Mutations in a minibinder directed at a Methanosarcina DUF2769 protein

The starting design was an 88-residue minibinder that laid its third and fourth helices against a surface made largely of loops on its target, a DUF2769 domain-containing protein from an unclassified Methanosarcina. All structures and effects on binding described here were computed, and none was measured.

Target sequence: MSNDRDTTTGEEKPITPRDRNISFERETNFAVPYSRENINRCRCPQCPVQADSKCVKDKLDNLKKEMDILPADEVPEPDDVPGAYCSTGRAVCKDLNPGRQCICNTCDVWKEYLLENGKPSQYFCQNGPAT

Starting binder sequence: SYEAILRALLENLFSEEDVIFLMAYMEMLRENAGSMSAEEREALLEVLQEMGRNMDKYEDILEELGVKHLLPEFYWKFSELNDEIEAQ

The two are predicted to dock like this:
């Protein structure tokens, strides 16, 4: 049903009467779409956890070239993207330093999908997407 | 040893006081990083990487204990310790 998703027809949120059976905001928020927009907004390329990984550096260099060539409506294979782990699962690179600070909480994707309330809420590169 | 104590504290988080003590211990380790041997620093870096790999466990523990609001400070203490030991 379309009325449980984009009910924001204006800025006054209290105007949407949801006195129905089941209308929790959390039920739809943790499934992060694997999309060009979310890949581009991802902060993992700037994350200290990945900063010294050769595997990540090589994937980022290749990804820049691949994204320039791919049609705008196509996405790279998940294993080729050193990011968007909140959507696709754990990192495939084995040389990350998870002792460093995760910065997912500075990411617009994290905020939009309310991942603060998910399990896990950060370190998706290590623990996989929220549920 | 520093590493053994840190591991013991991580395995024994049963109350808010235990979480607060763990964070205080990490701050003490950061303050003393310059006096540690290279072997002590390397052992601690290994524990810190294990903590990061298992951060979902610590999130769950803090939530169960009702102190999820301490997560930002917990992450900060963790990060500062790692940064200081790596800088040595």
């Amino acid at each position: 049903m379309s009325n449980d998703r984009d009910t924001t027809t204006g800025e006054e949120k209290p105007i949407t009467p949801r006195d129905r059976n089941i209308s929790f905001e959390r039920e739809t928020n943790f499934a992060v779409p694997y999309s060009r927009e979310n890949i581009n907004r991802c902060r993992c390329p700037q994350c200290p956890v990945q900063a010294d990984s050769k595997c990540v550096k090589d994937k980022l260099d290749n990804l820049k070239k691949e994204m320039d060539i791919l049609p705008a409506d196509e996405v790279p294979e998940p294993d080729d993207v050193p990011g968007a782990y909140c959507s696709t699962g754990r990192a495939v690179c084995k040389d990350l330093n998870p002792g460093r600070q995760c910065i997912c909480n500075t990411c617009d994707v994290w905020k939009e999908y309310l991942l603060e309330n998910g399990k896990p809420s950060q370190y998706f590169c290590q623990n996989g997407p929220a549920t | 040893s520093y590493e053994a104590i840190l591991r013991a504290l991580l395995e024994n988080l049963f109350s808010e006081e235990d979480v607060i003590f763990l964070m205080a211990y990490m701050e003490m380790l950061r303050e003393n990083a310059g006096s540690m041997s290279a072997e002590e620093r390397e052992a601690l870096l290994e524990v810190l990487q294990e903590m990061g790999r298992n951060m979902d466990k610590y999130e769950d523990i803090l939530e169960e204990l009702g102190v999820k609001h301490l997560l930002p400070e917990f992450y900060w203490k963790f990060s500062e310790l790692n940064d200081e030991i790596e800088a040595q």

On binder helix 3, Q49 and R53 rested on target P98, M55 met target Y123, D56 and E59 hydrogen-bonded to target N127 and S121 respectively, and E63 formed a salt bridge with target K119. On helix 4, Y75 lay against target Q122 and Y123, while F78, S79, N82 and E86 lined the target loop from N97 to Q101. This design served as the first lead.

The first mutant changed W to R at position 76 in helix 4, where the tryptophan grazed target Q101. It scored far below the starting design. The complex could not be modelled with confidence, and so faint an original contact did not explain the loss.

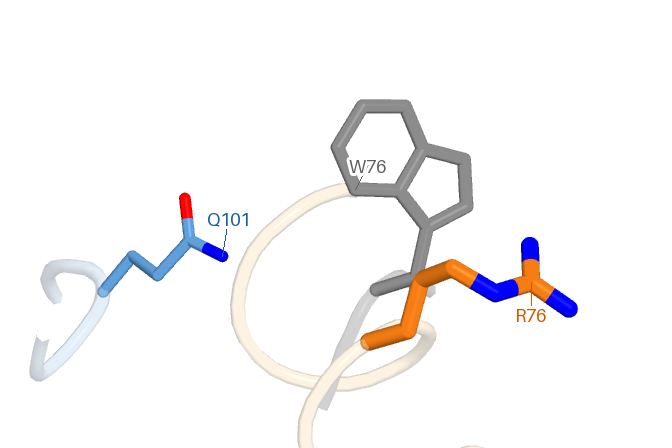
W to R at position 76 beside target Q101, with the old side chain in gray, the new one in orange and target residues in blue. These views use one predicted model apiece and draw its polar contacts as dashes; a bond that most other predictions lack is treated as absent in the text.

In helix 3, E to Q at position 59 altered a glutamate that hydrogen-bonded to target S121 and to the backbone of S121 and Q122. The mutation was predicted to be severely damaging, and no reliable pose emerged. Glutamine has a similar size but no charge, suggesting that this loop favored a carboxylate as its hydrogen-bond acceptor.

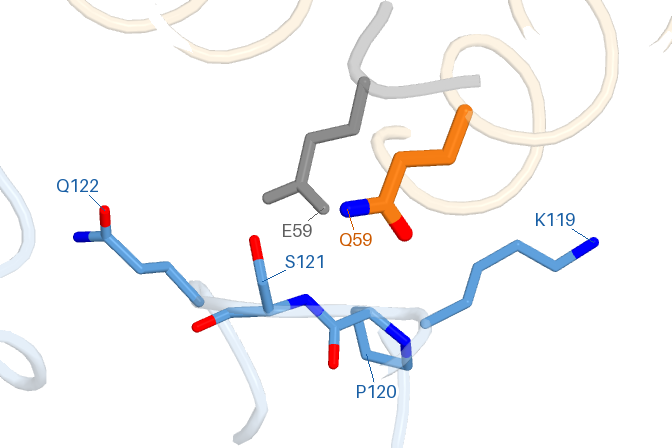
E to Q at position 59, with target K119, P120, S121 and Q122.

G to Q at position 52 added a side chain where helix 3 lightly brushed target P98, Y123 and Q126. This mutant scored far below the current lead. Its placement was uncertain, possibly because glycine had allowed a close approach that glutamine obstructed.

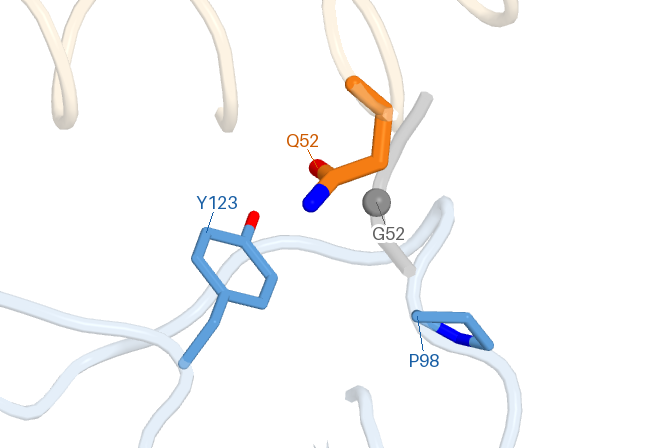
G to Q at position 52, with target P98 and Y123.

Near the end of helix 4, E to V at position 86 replaced a residue that hydrogen-bonded to target N97 and formed a salt bridge with target R100. The change was predicted to be highly damaging. No dependable complex resulted, consistent with valine's inability to make either polar interaction.

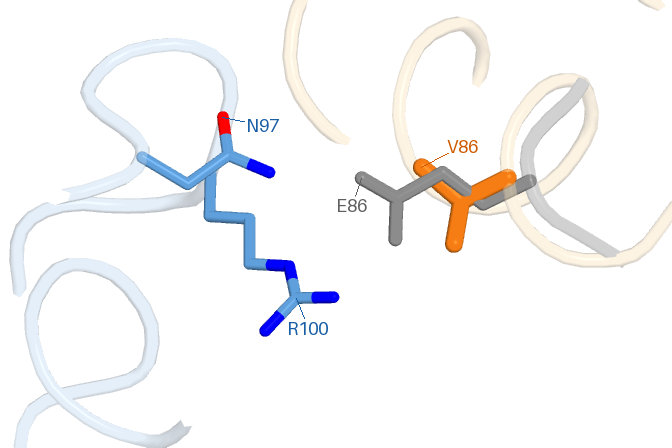
E to V at position 86, overlaid on the lead's pose, with target N97 and R100.

E to L at position 86 exchanged the same partner of target N97 and R100 for leucine. It too scored far below the current lead and lacked a credible pose. Leucine suits helices better than valine does, so the shared loss pointed to the missing carboxylate more than to helix stability.

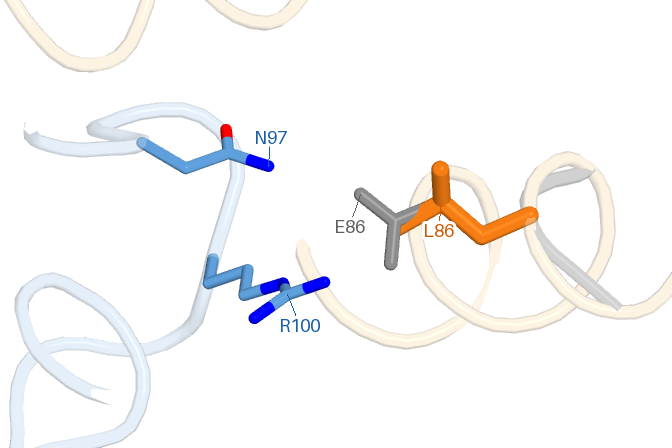
E to L at position 86, overlaid on the lead's pose, with target N97 and R100.

R to L at position 53 replaced a helix 3 arginine that rested on target P98 and made a backbone hydrogen bond to target N127. The mutation was predicted to be very damaging, leaving the binding mode unresolved. A branched, nonpolar side chain may have been a poor match for this partly polar site.

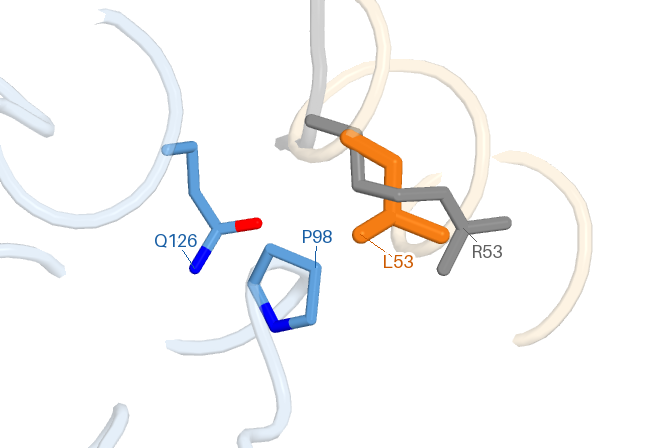
R to L at position 53, with target P98 and Q126.

G to H at position 52 introduced a ring at the glycine that skimmed target P98, Y123 and Q126. The mutant scored far below the current lead and could not be placed reliably. Together with the glutamine result, this suggested little room for a large side chain.

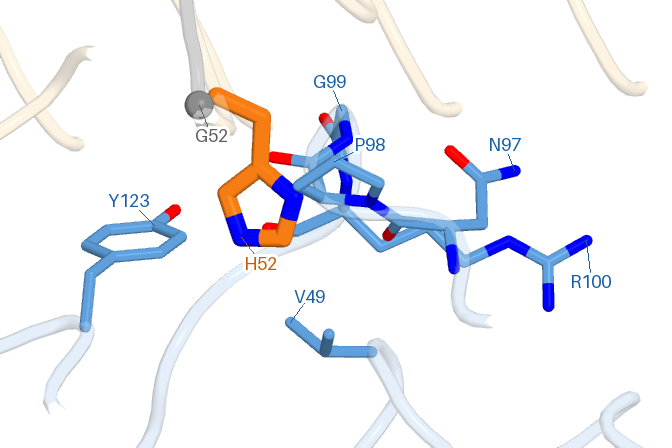
G to H at position 52, overlaid on the lead's pose, with target V49, N97 to R100 and Y123.

K to P at position 68 changed a helix 4 lysine in marginal contact with target E116. It scored below the current lead. Proline made no consistent target contact, and although binder N82 gained a hydrogen bond to the backbone of target G99, binder E59 lost its bond to the backbone of target Q122. Proline's constrained backbone may have shifted the helix.

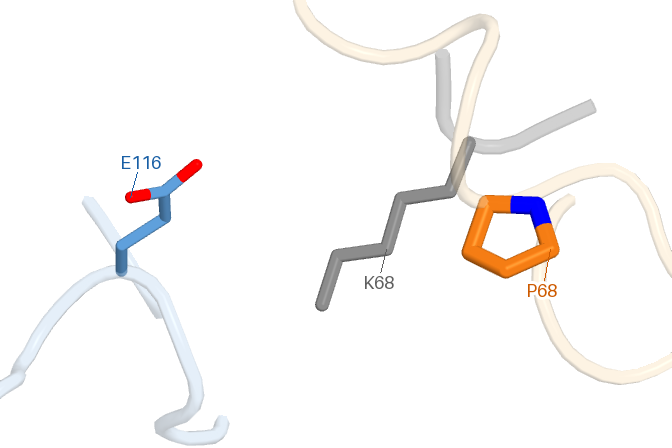
K to P at position 68, with target E116.

F to M at position 78 replaced a helix 4 aromatic ring that lay on target G99. This mutant scored far above the starting design and became the current lead. Methionine kept the G99 contact and also reached target Y123, while binder W76 settled against target Q101 and binder S79 against target R100. The slimmer, flexible side chain probably let the helix fit the loop more closely.

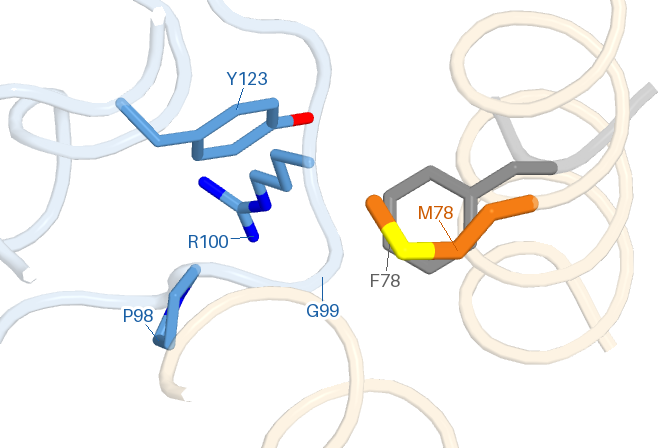
F to M at position 78, with target P98, G99, R100 and Y123.

With M78 carried forward, D to A at position 60 removed a helix 3 carboxylate that only just reached target K119. The mutation was predicted to be strongly damaging and gave no trustworthy pose. The slight contact did not account for this, although longer-range attraction to the lysine may have mattered.

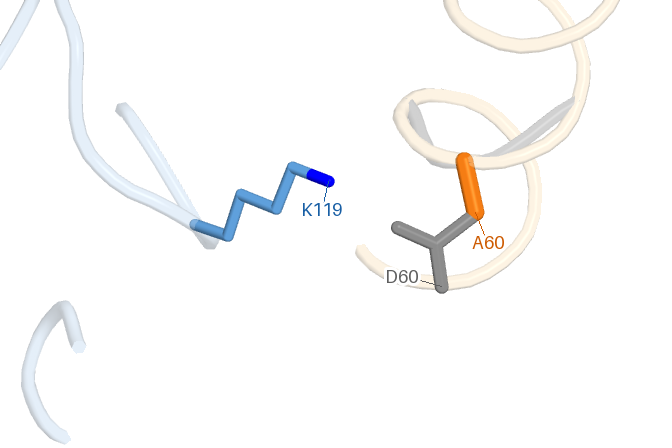
D to A at position 60, overlaid on the lead's pose, with target K119.

E to N at position 59 shortened a residue that now lay against target P120 and S121 and hydrogen-bonded to the serine's side chain and backbone. It scored far below the current lead, with no well-defined complex. Both amides tried here fared poorly, which implied a need for the negative charge.

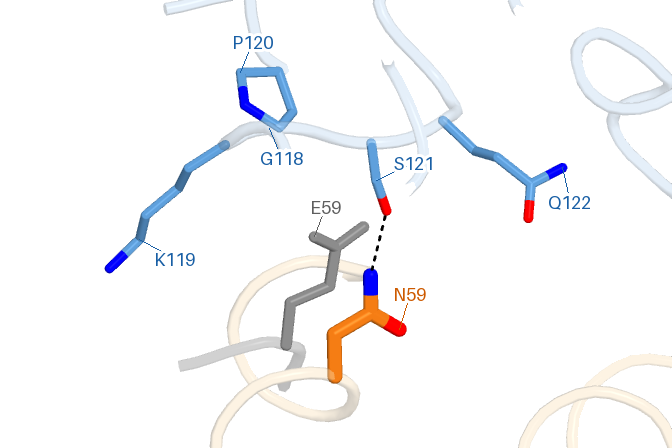
E to N at position 59, with target G118 to Q122.

N to L at position 82 placed a hydrophobic residue where a helix 4 asparagine sat on target G99. The change was predicted to be severely damaging. The pose became uncertain, perhaps because leucine fitted poorly against the loop's polar backbone.

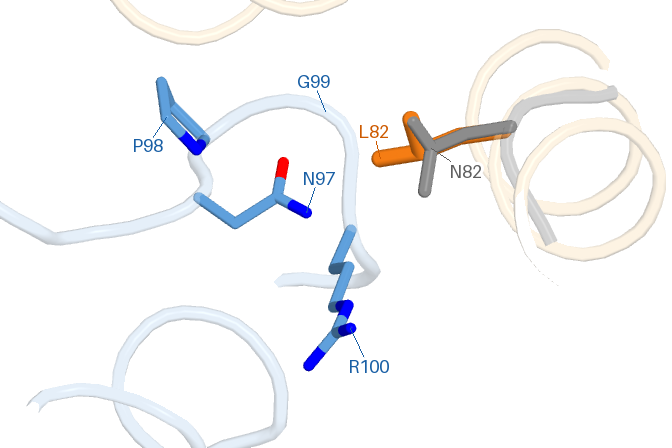
N to L at position 82, overlaid on the lead's pose, with target N97 to R100.

N to D at position 82 kept the shape of the residue on target G99 but added a charge. This mutant also scored far below the current lead and had no reliable placement. Neither replacement can donate a side-chain hydrogen bond, so the site may have required a neutral amide.

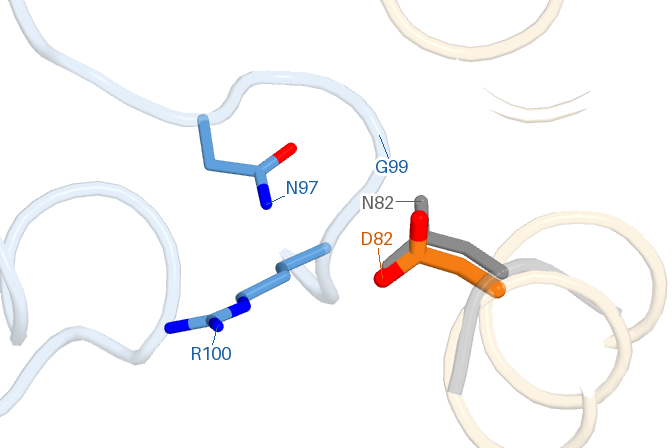
N to D at position 82, overlaid on the lead's pose, with target N97, G99 and R100.

W to R at position 76 was then made in the M78 background, where the tryptophan rested against target Q101. It was predicted to be advantageous and joined the current lead. Arginine made no persistent target contact, so the contacts left the gain unexplained. The same mutation had been very damaging alongside binder F78, suggesting that its effect depended on how helix 4 was seated.

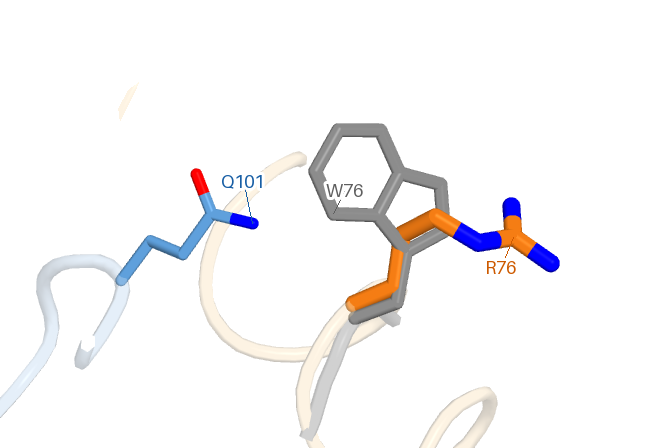
W to R at position 76, with target Q101.

D to N at position 56 neutralized a helix 3 residue that lay against target N127 and bonded to it through both side-chain and backbone hydrogen bonds. The mutation was predicted to be tolerated, scoring about level with the current lead, and was not retained. Asparagine preserved the packing and the backbone bond, which apparently sufficed without the side-chain bond.

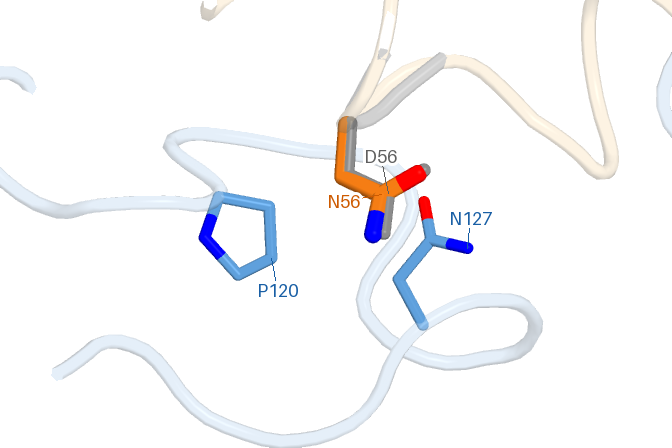
D to N at position 56, with target P120 and N127.

D to G at position 83 removed a helix 4 side chain that grazed target R100. The mutant scored far below the current lead. Glycine held no stable contact, and while binder N82 gained packing with target R100, hydrogen bonds were lost from binder R53 and D56 to target N127, along with one that binder Y75 by then made to target S121. Glycine may have loosened the helix, and the loss of charge near R100 may have contributed.

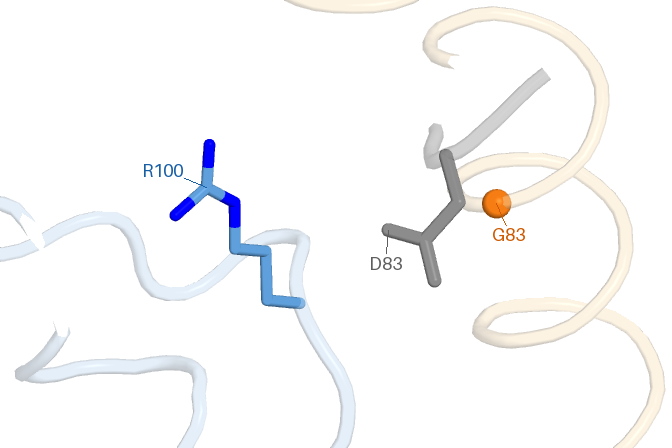
D to G at position 83, with target R100.

S to D at position 79 altered a helix 4 serine nestled against target R100 and Q101. It was predicted to be highly damaging. Aspartate kept that packing and added a salt bridge to R100 and a hydrogen bond to the Q101 backbone. However, binder Q49 lost contact with target N97, and binder D56 and Y75 lost hydrogen bonds to target N127 and S121 respectively. The local gains seemed to come at the expense of the wider fit.

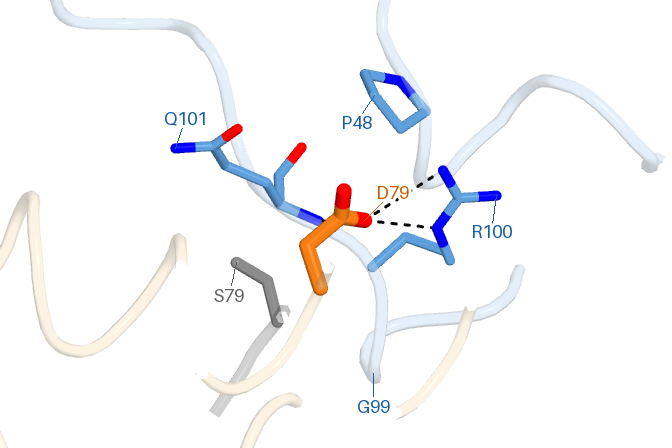
S to D at position 79, with target P48, G99, R100 and Q101.

Y to I at position 75 replaced a helix 4 tyrosine that hydrogen-bonded to target S121 and leaned on target Q122 and Y123. This mutant scored above the current lead and replaced it. Isoleucine contacted only Y123, and binder S79 gained a hydrogen bond to target Q101. Binder E59 lost a bond to the target Q122 backbone, and binder M78 no longer reached Y123. The compact hydrophobic residue may have seated the helix better, though the contacts alone did not establish why.

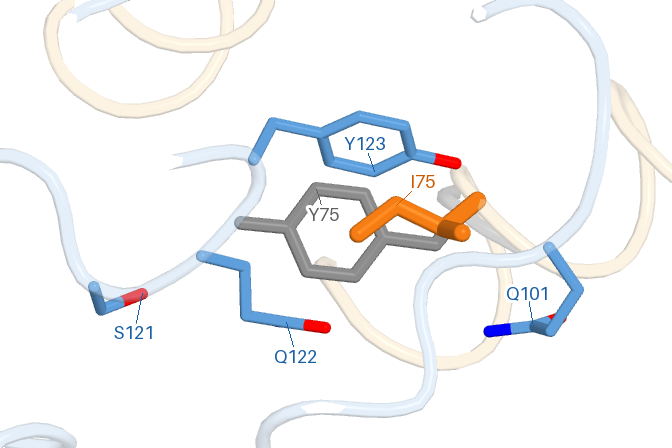
Y to I at position 75, with target Q101, S121, Q122 and Y123.

R to N at position 53 shortened the residue that lay on target P98 and made a backbone hydrogen bond to target N127. It scored below the current lead. Asparagine kept both interactions, but binder Q49 lost its contact with target N97 and binder D56 its side-chain bond to N127. As leucine had also fared poorly, arginine's length or charge probably helped position helix 3.

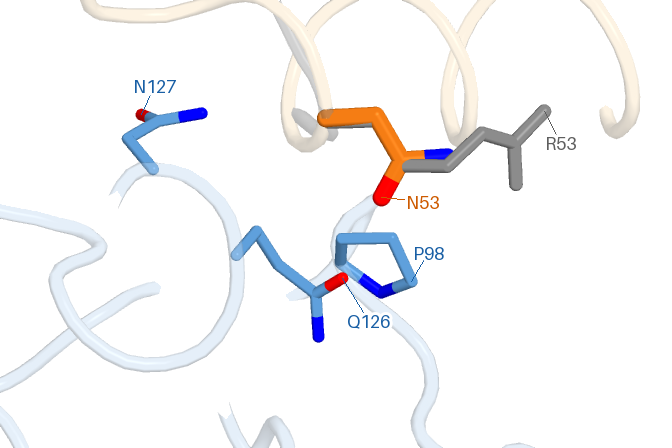
R to N at position 53, with target P98, Q126 and N127.

The best design combined F to M at position 78, W to R at position 76 and Y to I at position 75. It scored far above the starting design, and its interface was predicted with confidence.

Final binder sequence: SYEAILRALLENLFSEEDVIFLMAYMEMLRENAGSMSAEEREALLEVLQEMGRNMDKYEDILEELGVKHLLPEFIRKMSELNDEIEAQ

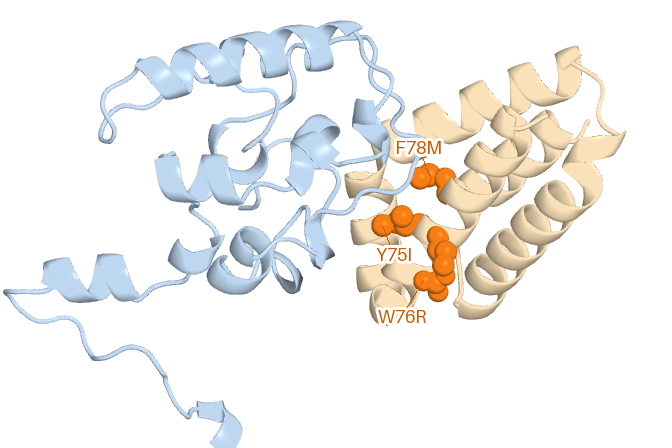
The final complex, with the target in pale blue, the binder in pale orange and side chains that differ from the start as orange spheres.

Overall, the predictions favored a binder with acidic anchors at position 59, facing target S121, and position 86, facing target N97 and R100. On helix 3 they preferred glycine at 52, arginine at 53 and aspartate at 60, and accepted aspartate or asparagine at 56. Binder Q49, M55 and E63 also contacted the target but were not varied. On helix 4 they favored isoleucine at 75 against target Y123, flexible methionine at 78 and neutral asparagine at 82 against target G99, a small serine at 79 and aspartate at 83. Arginine at 76 was favored only once M78 was present. The predictions argued against bulk at 52, removing the carboxylate at 59, 60, 83 or 86, adding one at 79 or 82, leucine at 53 or 82, and proline at 68.